The target was a PIN domain-containing protein: MNNRVLCDTCILIDFANGRSRQLADLHSQNIQLFINPVIELELLQGARNKTEMQKLEKILSMFHHLEMPSEVFSVARQLIKQYSLSHGLRLADALIAATALVYGLELLTVNKKDFRFVPKLVLYTK

The starting nanobody, numbered sequentially along its chain, was: QVQLQESGGGLVMTGGSLRLSCAVSGRTSSIRTMAWFRQAPGKEREFVSGMRVSVGVTYSADSVKDRFTISRDKTKNTVYLQMNSLKPEDTAVYYCAASGEFVGNGTIEVEDFDYWGQGTQVTVSS

Predicted structure:
Amino acid sequence: MNNRVLCDTCILIDFANGRSRQLADLHSQNIQLFINPVIELELLQGARNKTEMQKLEKILSMFHHLEMPSEVFSVARQLIKQYSLSHGLRLADALIAATALVYGLELLTVNKKDFRFVPKLVLYTK
Amino acid sequence: QVQLQESGGGLVMTGGSLRLSCAVSGRTSSIRTMAWFRQAPGKEREFVSGMRVSVGVTYSADSVKDRFTISRDKTKNTVYLQMNSLKPEDTAVYYCAASGEFVGNGTIEVEDFDYWGQGTQVTVSS
């Protein structure tokens, strides 16, 4: 019943490629959709031409964009130290998880196994 | 060490308002979550409202979310609970609590908090 969700890059990619209606459905239910700069840049980096870039910018406009204050980087550092060797936690995922923790957001992702080991992180399920 | 001291409790009529204060001192840079709990006679201590201190995100128990607001004055190291539209069932001892961990993404338990104030009595009369 959390009204606010941080959306992982994979969710935006699936939406942009027409493989999922999940974002449209959540938006129509007045669930607030959030992203951070890592998610935005990962999405935009995937554009292959100007037309795709414009499409992705339009998709990004439907989201609330979070800042990443210094505490997000401190938490990400701790997550990397604890889970990079044991679970293969990568830079982008650490920053995404840290953002969810610092802002108290549930994380929507298709790659639940990449995140479920993170203490106190709640994955969105519905 | 972190020390917490509540003030602002008292007797108030049904429908009235009170603002509780929690003065925070000591090593405050380690605090990630601040919260208010309450305990009525013969009942378990229960969560009322909480805050992620670095980003100011707040959350409250359903029973109070339209009436109670947690806030913080960073310059005074003080956390507040504004209680409006008070009811007799709000009568309790109110406790300020702090944690070095992110609390509130899921269940919120007394055991999640490391530091506690002594409590302040709020009595709501009909």

All structures and outcomes here were computed predictions, and none was checked by experiment.

The first mutant was Arg52Lys + Asn105Ala + Asp112Glu. Arg52 in CDR2 had hydrogen-bonded to the backbone of target Leu101. In CDR3, Asn105 had rested on target Gly104 and Val122 and bonded to the Leu105 backbone, while Asp112 had no steady partner. The mutations brought a decline in predicted binding. No reliable pose emerged, so the cause was unclear, though the shorter lysine may have missed arginine's hydrogen bond.

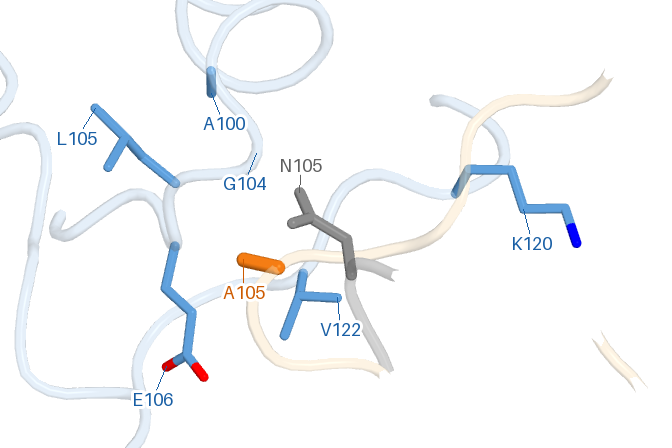
Asn105Ala near target Gly104, Leu105 and Val122, with the old side chain gray, the new one orange and target residues blue. Only one of the repeated predictions is pictured each time, with dashes for its possible hydrogen bonds; the text counts only contacts that most of the models share.

Gly104Arg + Asn105Ala + Thr107Asn changed CDR3 alone, and of these residues only Asn105 had steadily touched the target. Binding was expected to improve, and this mutant became the incumbent. Arg104 lay against target Lys120 and Val122, and Ala105 against target Leu105. Backbone hydrogen bonds formed from binder Thr58 to target Arg4 and from binder Phe102 to target Lys120, although Phe102 left target Glu71. Arginine's long aliphatic stem plausibly supplied packing that glycine could not, but its share was not isolated.

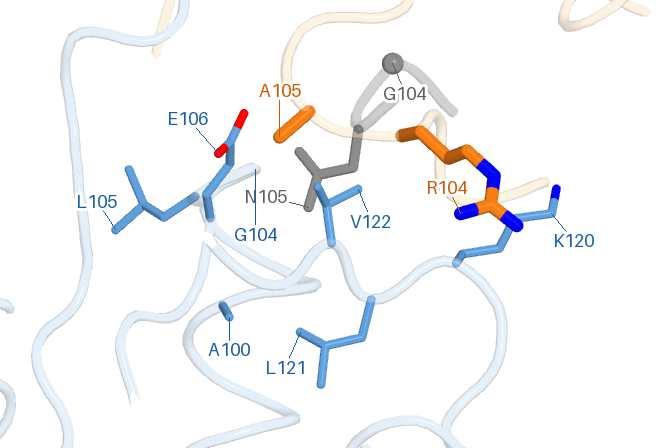
Asn105Ala + Gly104Arg beside target Leu105, Lys120 and Val122.

Arg52Ser + Ser54Gly + Thr58Phe replaced CDR2 residues that had hydrogen-bonded to target Leu101, Glu71 and Arg4, respectively. The predicted effect on binding was strongly unfavorable. The nanobody could not be placed with confidence, perhaps because the shortened side chains at 52 and 54 no longer reached their partners.

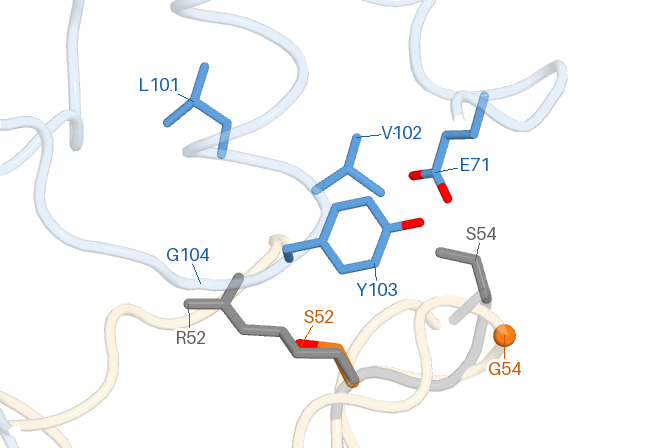
Arg52Ser + Ser54Gly laid onto the earlier pose, near target Glu71 and Leu101.

In Ser54Arg + Arg104Leu, the serine had bonded to target Glu71 and the arginine had covered target Lys120 and Val122. This mutant was expected to fall far short of the incumbent. With no trustworthy pose, crowding at 54 could not be distinguished from lost packing at 104.

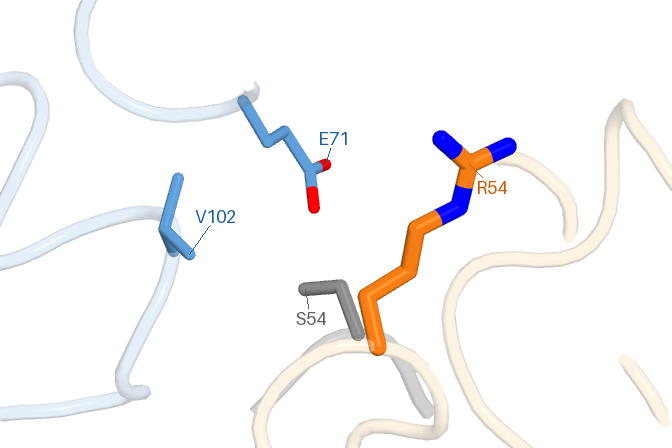
Ser54Arg laid onto the earlier pose, near target Glu71 and Val102.

Next came Ser54Ala + Val57Ala + Phe102Tyr. Ser54 had bonded to target Glu71, Val57 had touched target Tyr103, and Phe102 had lain across target Val75, Leu101, Val102 and Lys120. In the prediction it came out ahead, and it became the incumbent. Tyr102 gave up Lys120 but kept the hydrophobic contacts, and it both touched and hydrogen-bonded to Glu71. Ala54 rested on that same glutamate, while Ala57 only grazed Tyr103. The tyrosine hydroxyl probably took over the serine's polar role while the ring stayed on the hydrophobic patch.

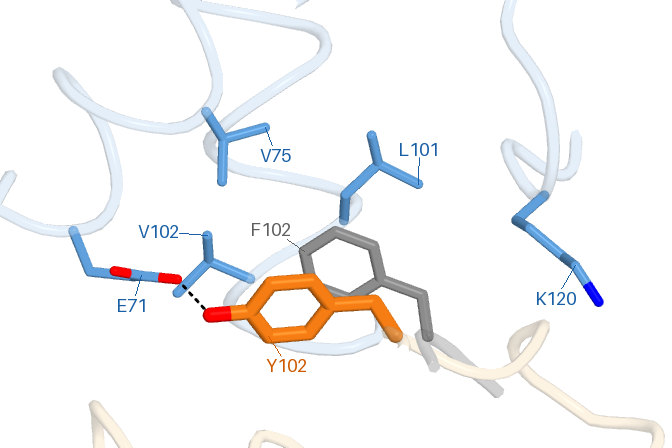
Phe102Tyr among target Glu71, Val75, Leu101 and Val102.

Arg104Gly + Ala105Asn restored two starting residues, where the arginine had contacted target Lys120 and Val122 and the alanine target Gly104 and Leu105. The result was a steep decline in predicted binding, with no dependable pose. The Arg104 and Ala105 pair therefore seemed important, presumably for seating CDR3.

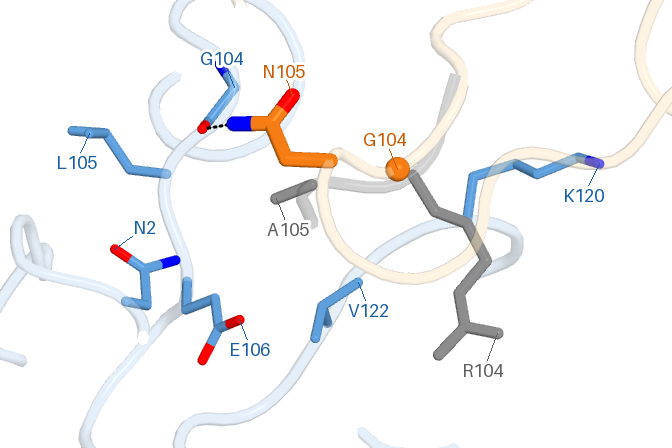
Ala105Asn + Arg104Gly near target Gly104, Leu105, Lys120 and Val122.

Arg32Gln + Val55Ile + Arg104Ser reached into CDR1, where Arg32 had formed a salt bridge with target Glu71. Val55 had sat against target Pro69, Val102 and Tyr103, and Arg104 against target Lys120 and Val122. Binding was expected to be greatly diminished. No clear pose was found, and losing either arginine could have been responsible, as could the extra bulk at 55.

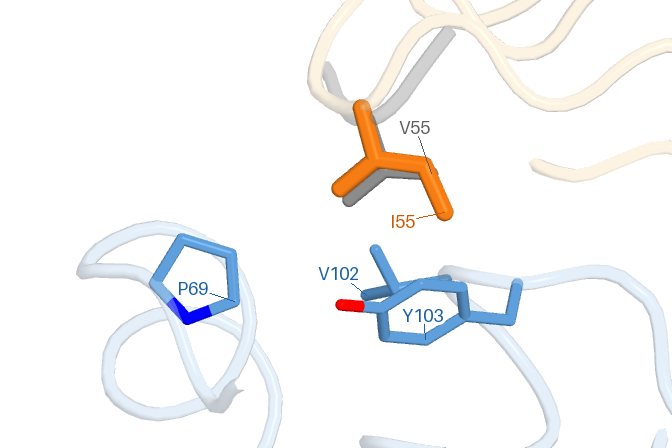
Val55Ile laid onto the earlier pose, near target Pro69, Val102 and Tyr103.

Ala54Lys + Thr58Glu replaced an alanine lying on target Glu71 and a threonine just brushing target Arg4. The predicted effect was about neutral, and the incumbent stayed. Both new residues kept the old contacts, and neither formed a salt bridge despite the opposite charge nearby. These positions probably left long side chains room to reach solvent.

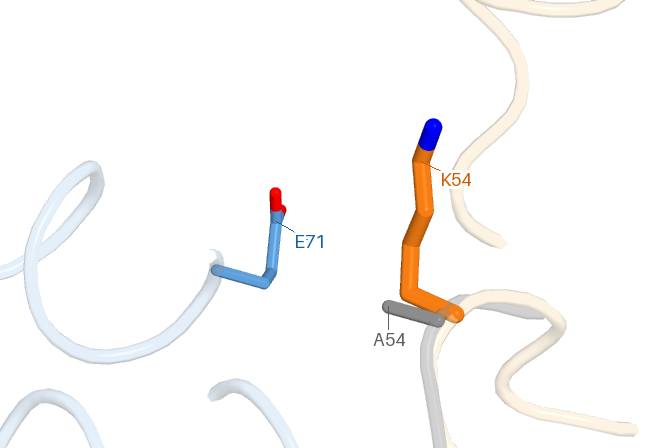
Ala54Lys beside target Glu71.

Ala54Ser + Arg104Gly + Ala105Asn reverted the alanine on target Glu71 together with the CDR3 pair on target Gly104, Leu105, Lys120 and Val122. It was expected to bind far less well than the incumbent, and its placement was uncertain. Restoring the serine apparently could not compensate for the CDR3 reversion.

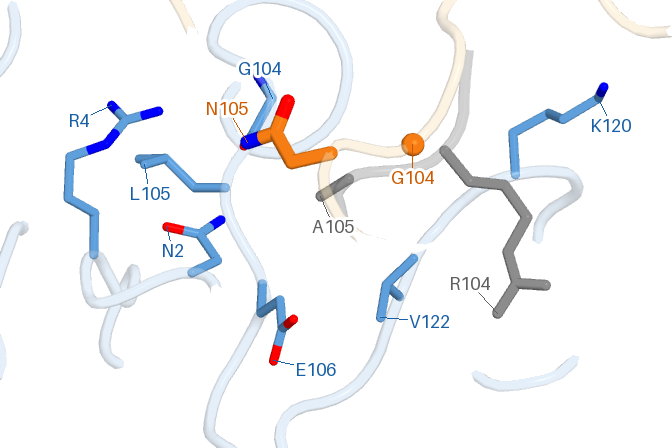
Ala105Asn + Arg104Gly with target Leu105, Lys120 and Val122.

Thr33Val + Gly100Glu changed residues in CDR1 and CDR3 that had made no lasting contact with the target. It came out far ahead in predicted binding and became the incumbent. Neither new residue engaged the target, but binder Arg52 regained its hydrogen bond to the target Leu101 backbone, and binder Tyr59 gained one to the target Met1 backbone. Contacts at the mutated sites did not explain the gain; one or both mutations may have steadied the loops.

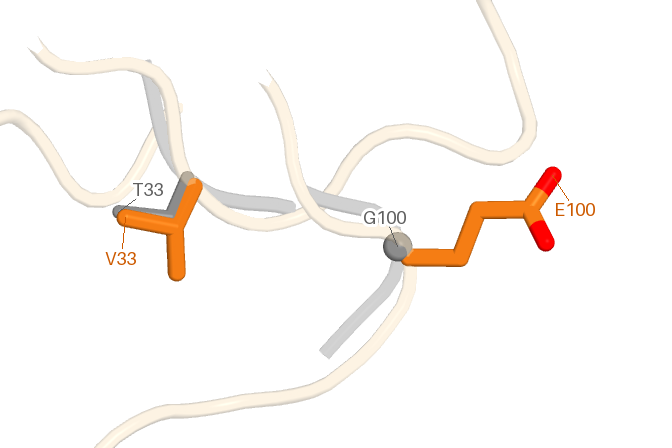
Thr33Val + Gly100Glu, with no target residue near enough to draw.

In Tyr102Phe + Arg104Val + Gly106Arg, the tyrosine had joined target Glu71 to the hydrophobic patch, the arginine had lain on target Lys120 and Val122, and the glycine had skimmed target Asn2. The mutations produced a large drop in predicted binding, and the nanobody moved to another surface. Phe102 met target Ala16, Asn17, Gly46 and Leu56, Val104 met target Thr9, Ile13 and Glu42, and Arg106 formed salt bridges with target Asp8, Glu42 and Asp93. That acidic cluster may have attracted the new arginine once the original contacts weakened.

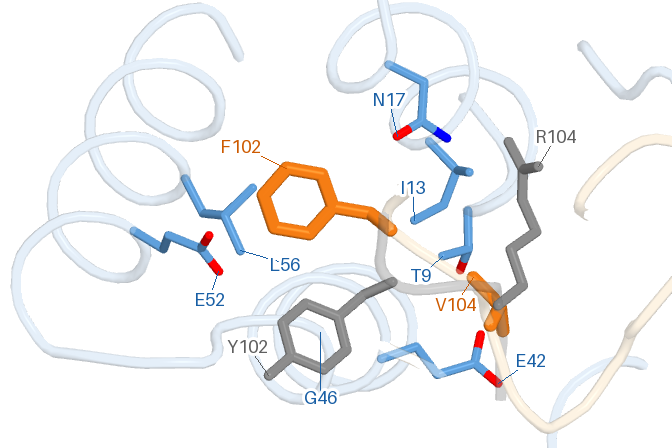
Tyr102Phe + Arg104Val near target Thr9, Ile13, Asn17 and Glu42, with the old binder laid onto the new pose.

Val55Asp + Ala57Gly + Tyr102Leu altered the CDR2 contacts with target Val102 and Tyr103, along with the ring on target Glu71, Val75, Leu101 and Val102. Much weaker binding was expected, and no convincing pose appeared. Aspartate would probably have been costly to bury against nonpolar residues, and leucine offered neither a flat ring nor a hydroxyl.

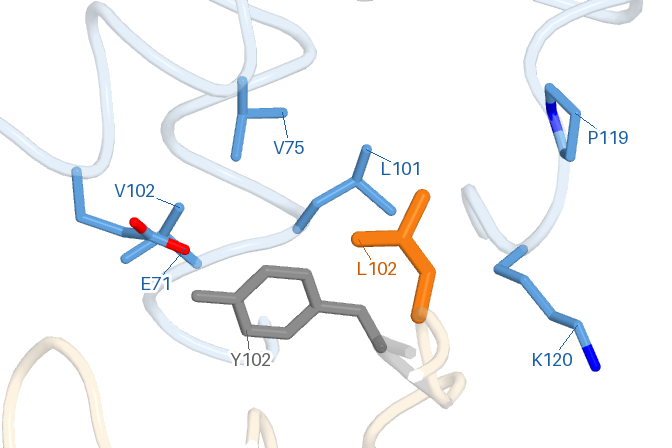
Tyr102Leu laid onto the earlier pose, near target Glu71, Val75, Leu101 and Val102.

Arg52Gln + Tyr102Asn + Arg104Tyr replaced the arginine on target Leu101 and Gly104, the tyrosine on the hydrophobic patch, and the arginine beside target Lys120. The computed verdict was strongly unfavorable, and the pose was unresolved. Any relief from removing a like charge near Lys120 was presumably outweighed by lost packing and hydrogen bonds.

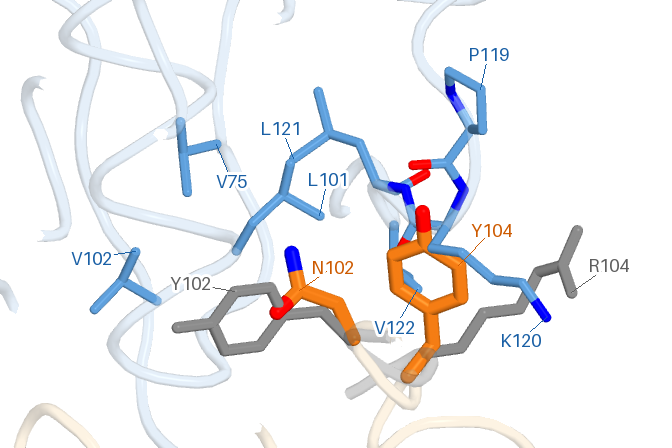
Arg104Tyr + Tyr102Asn laid onto the earlier pose, near target Val75, Leu101, Lys120 and Val122.

In Val55Ile + Thr58Asp + Arg104His, the valine had touched target Val102 and Tyr103, the threonine had grazed target Arg4, and the arginine had covered target Lys120 and Val122. It was expected to fall far short of the incumbent and had no settled pose. Histidine may have lacked arginine's reach, although the other mutations could have contributed.

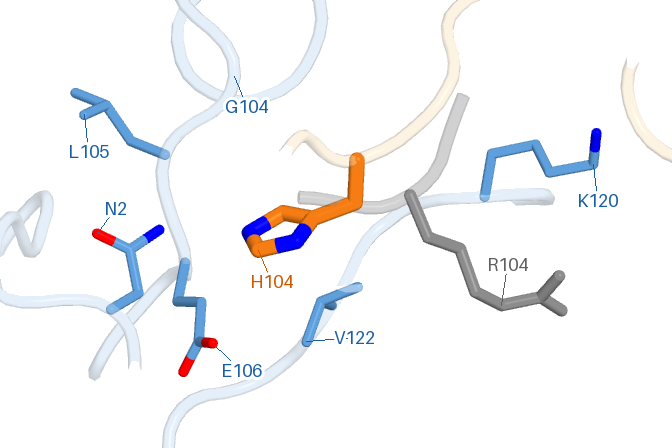
Arg104His near target Lys120 and Val122.

Tyr59His + Tyr102Pro replaced one tyrosine that had lain on target Met1 and bonded to its backbone, and another that had spanned target Glu71, Val75, Leu101 and Val102. The prediction put it far behind the incumbent. His59 made no steady contact, Pro102 kept only Leu101, and binder Arg52 lost its hydrogen bond. Proline covered much less of the patch and may also have distorted CDR3.

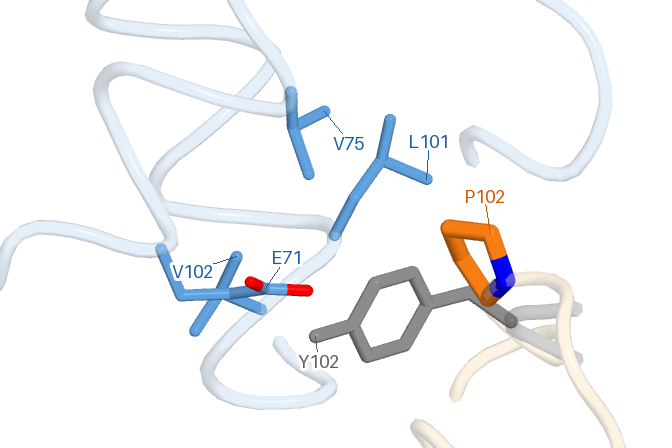
Tyr102Pro with target Glu71, Val75, Leu101 and Val102.

Arg52Lys + Tyr59Trp changed the residues bonded to the backbones of target Leu101 and Met1. Predicted binding declined sharply, leaving no credible pose. Keeping a positive charge and an aromatic ring was not enough, perhaps because those bonds depended on the geometry of the guanidinium and phenol groups.

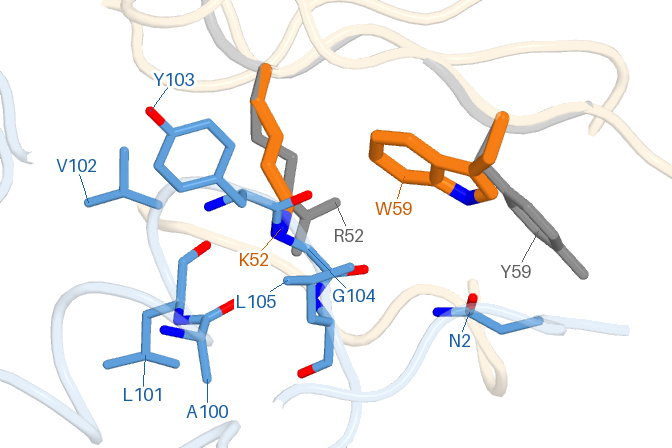
Arg52Lys + Tyr59Trp laid onto the earlier pose, near target Asn2, Leu101 and Gly104.

In Arg52Asn + Val55Ile + Arg104Val, Arg52 had contacted target Leu101 and Gly104, Val55 target Val102 and Tyr103, and Arg104 target Lys120 and Val122. Binding was expected to be much diminished. The nanobody again lacked a reliable placement, plausibly because both arginine replacements were too short.

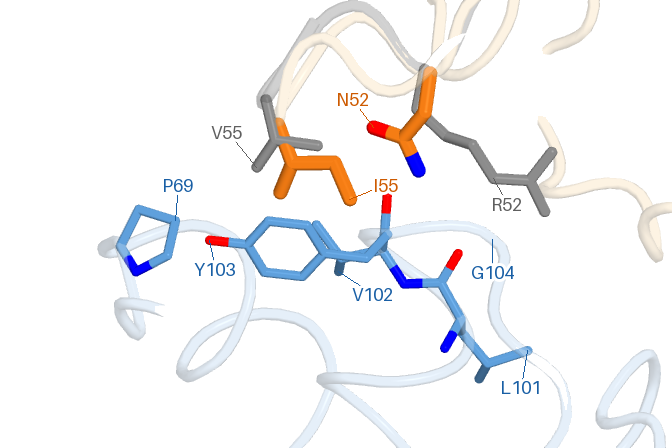
Val55Ile + Arg52Asn laid onto the earlier pose, near target Leu101, Val102 and Tyr103.

The best design, predicted to bind far better than the start through a confidently modelled interface, carried Thr33Val + Ser54Ala + Val57Ala + Gly100Glu + Phe102Tyr + Gly104Arg + Asn105Ala + Thr107Asn: QVQLQESGGGLVMTGGSLRLSCAVSGRTSSIRVMAWFRQAPGKEREFVSGMRVAVGATYSADSVKDRFTISRDKTKNTVYLQMNSLKPEDTAVYYCAASEEYVRAGNIEVEDFDYWGQGTQVTVSS

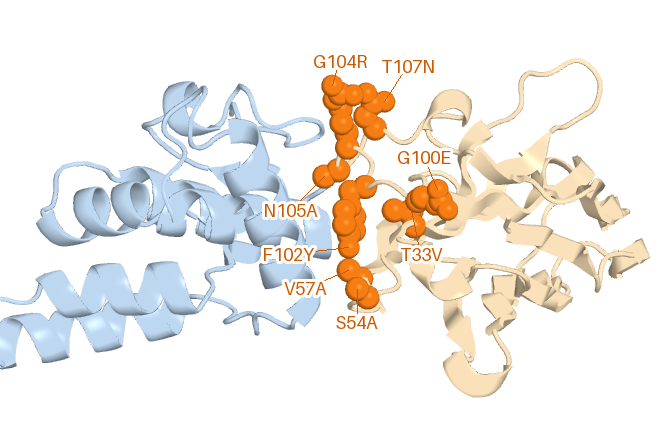
The final complex, with the target pale blue, the binder pale orange and side chains that differ from the start as orange spheres.

Overall, the predictions favored a binder that covered the target's hydrophobic patch and made polar contacts around its rim. Tyrosine suited position 102, with its ring on target Val75, Leu101 and Val102 and a hydrogen bond to Glu71, which also paired with binder Arg32. Small nonpolar residues at 55 and 57 suited target Tyr103, while binder Arg52 and Tyr59 reached the target backbone at Leu101 and Met1. In CDR3, a long Arg104 beside a small Ala105 was favored despite the like charge of target Lys120, which formed a salt bridge with binder Asp112 in the final model. Binder Val33 and Glu100 were favored as a pair without steady contacts of their own, and positions 54 and 58 tolerated some variation.

The predictions argued against replacing binder Arg52 or Arg104, removing the ring at 102, or putting a charge at 55, although each of those changes came with other mutations and its individual cost remained an inference.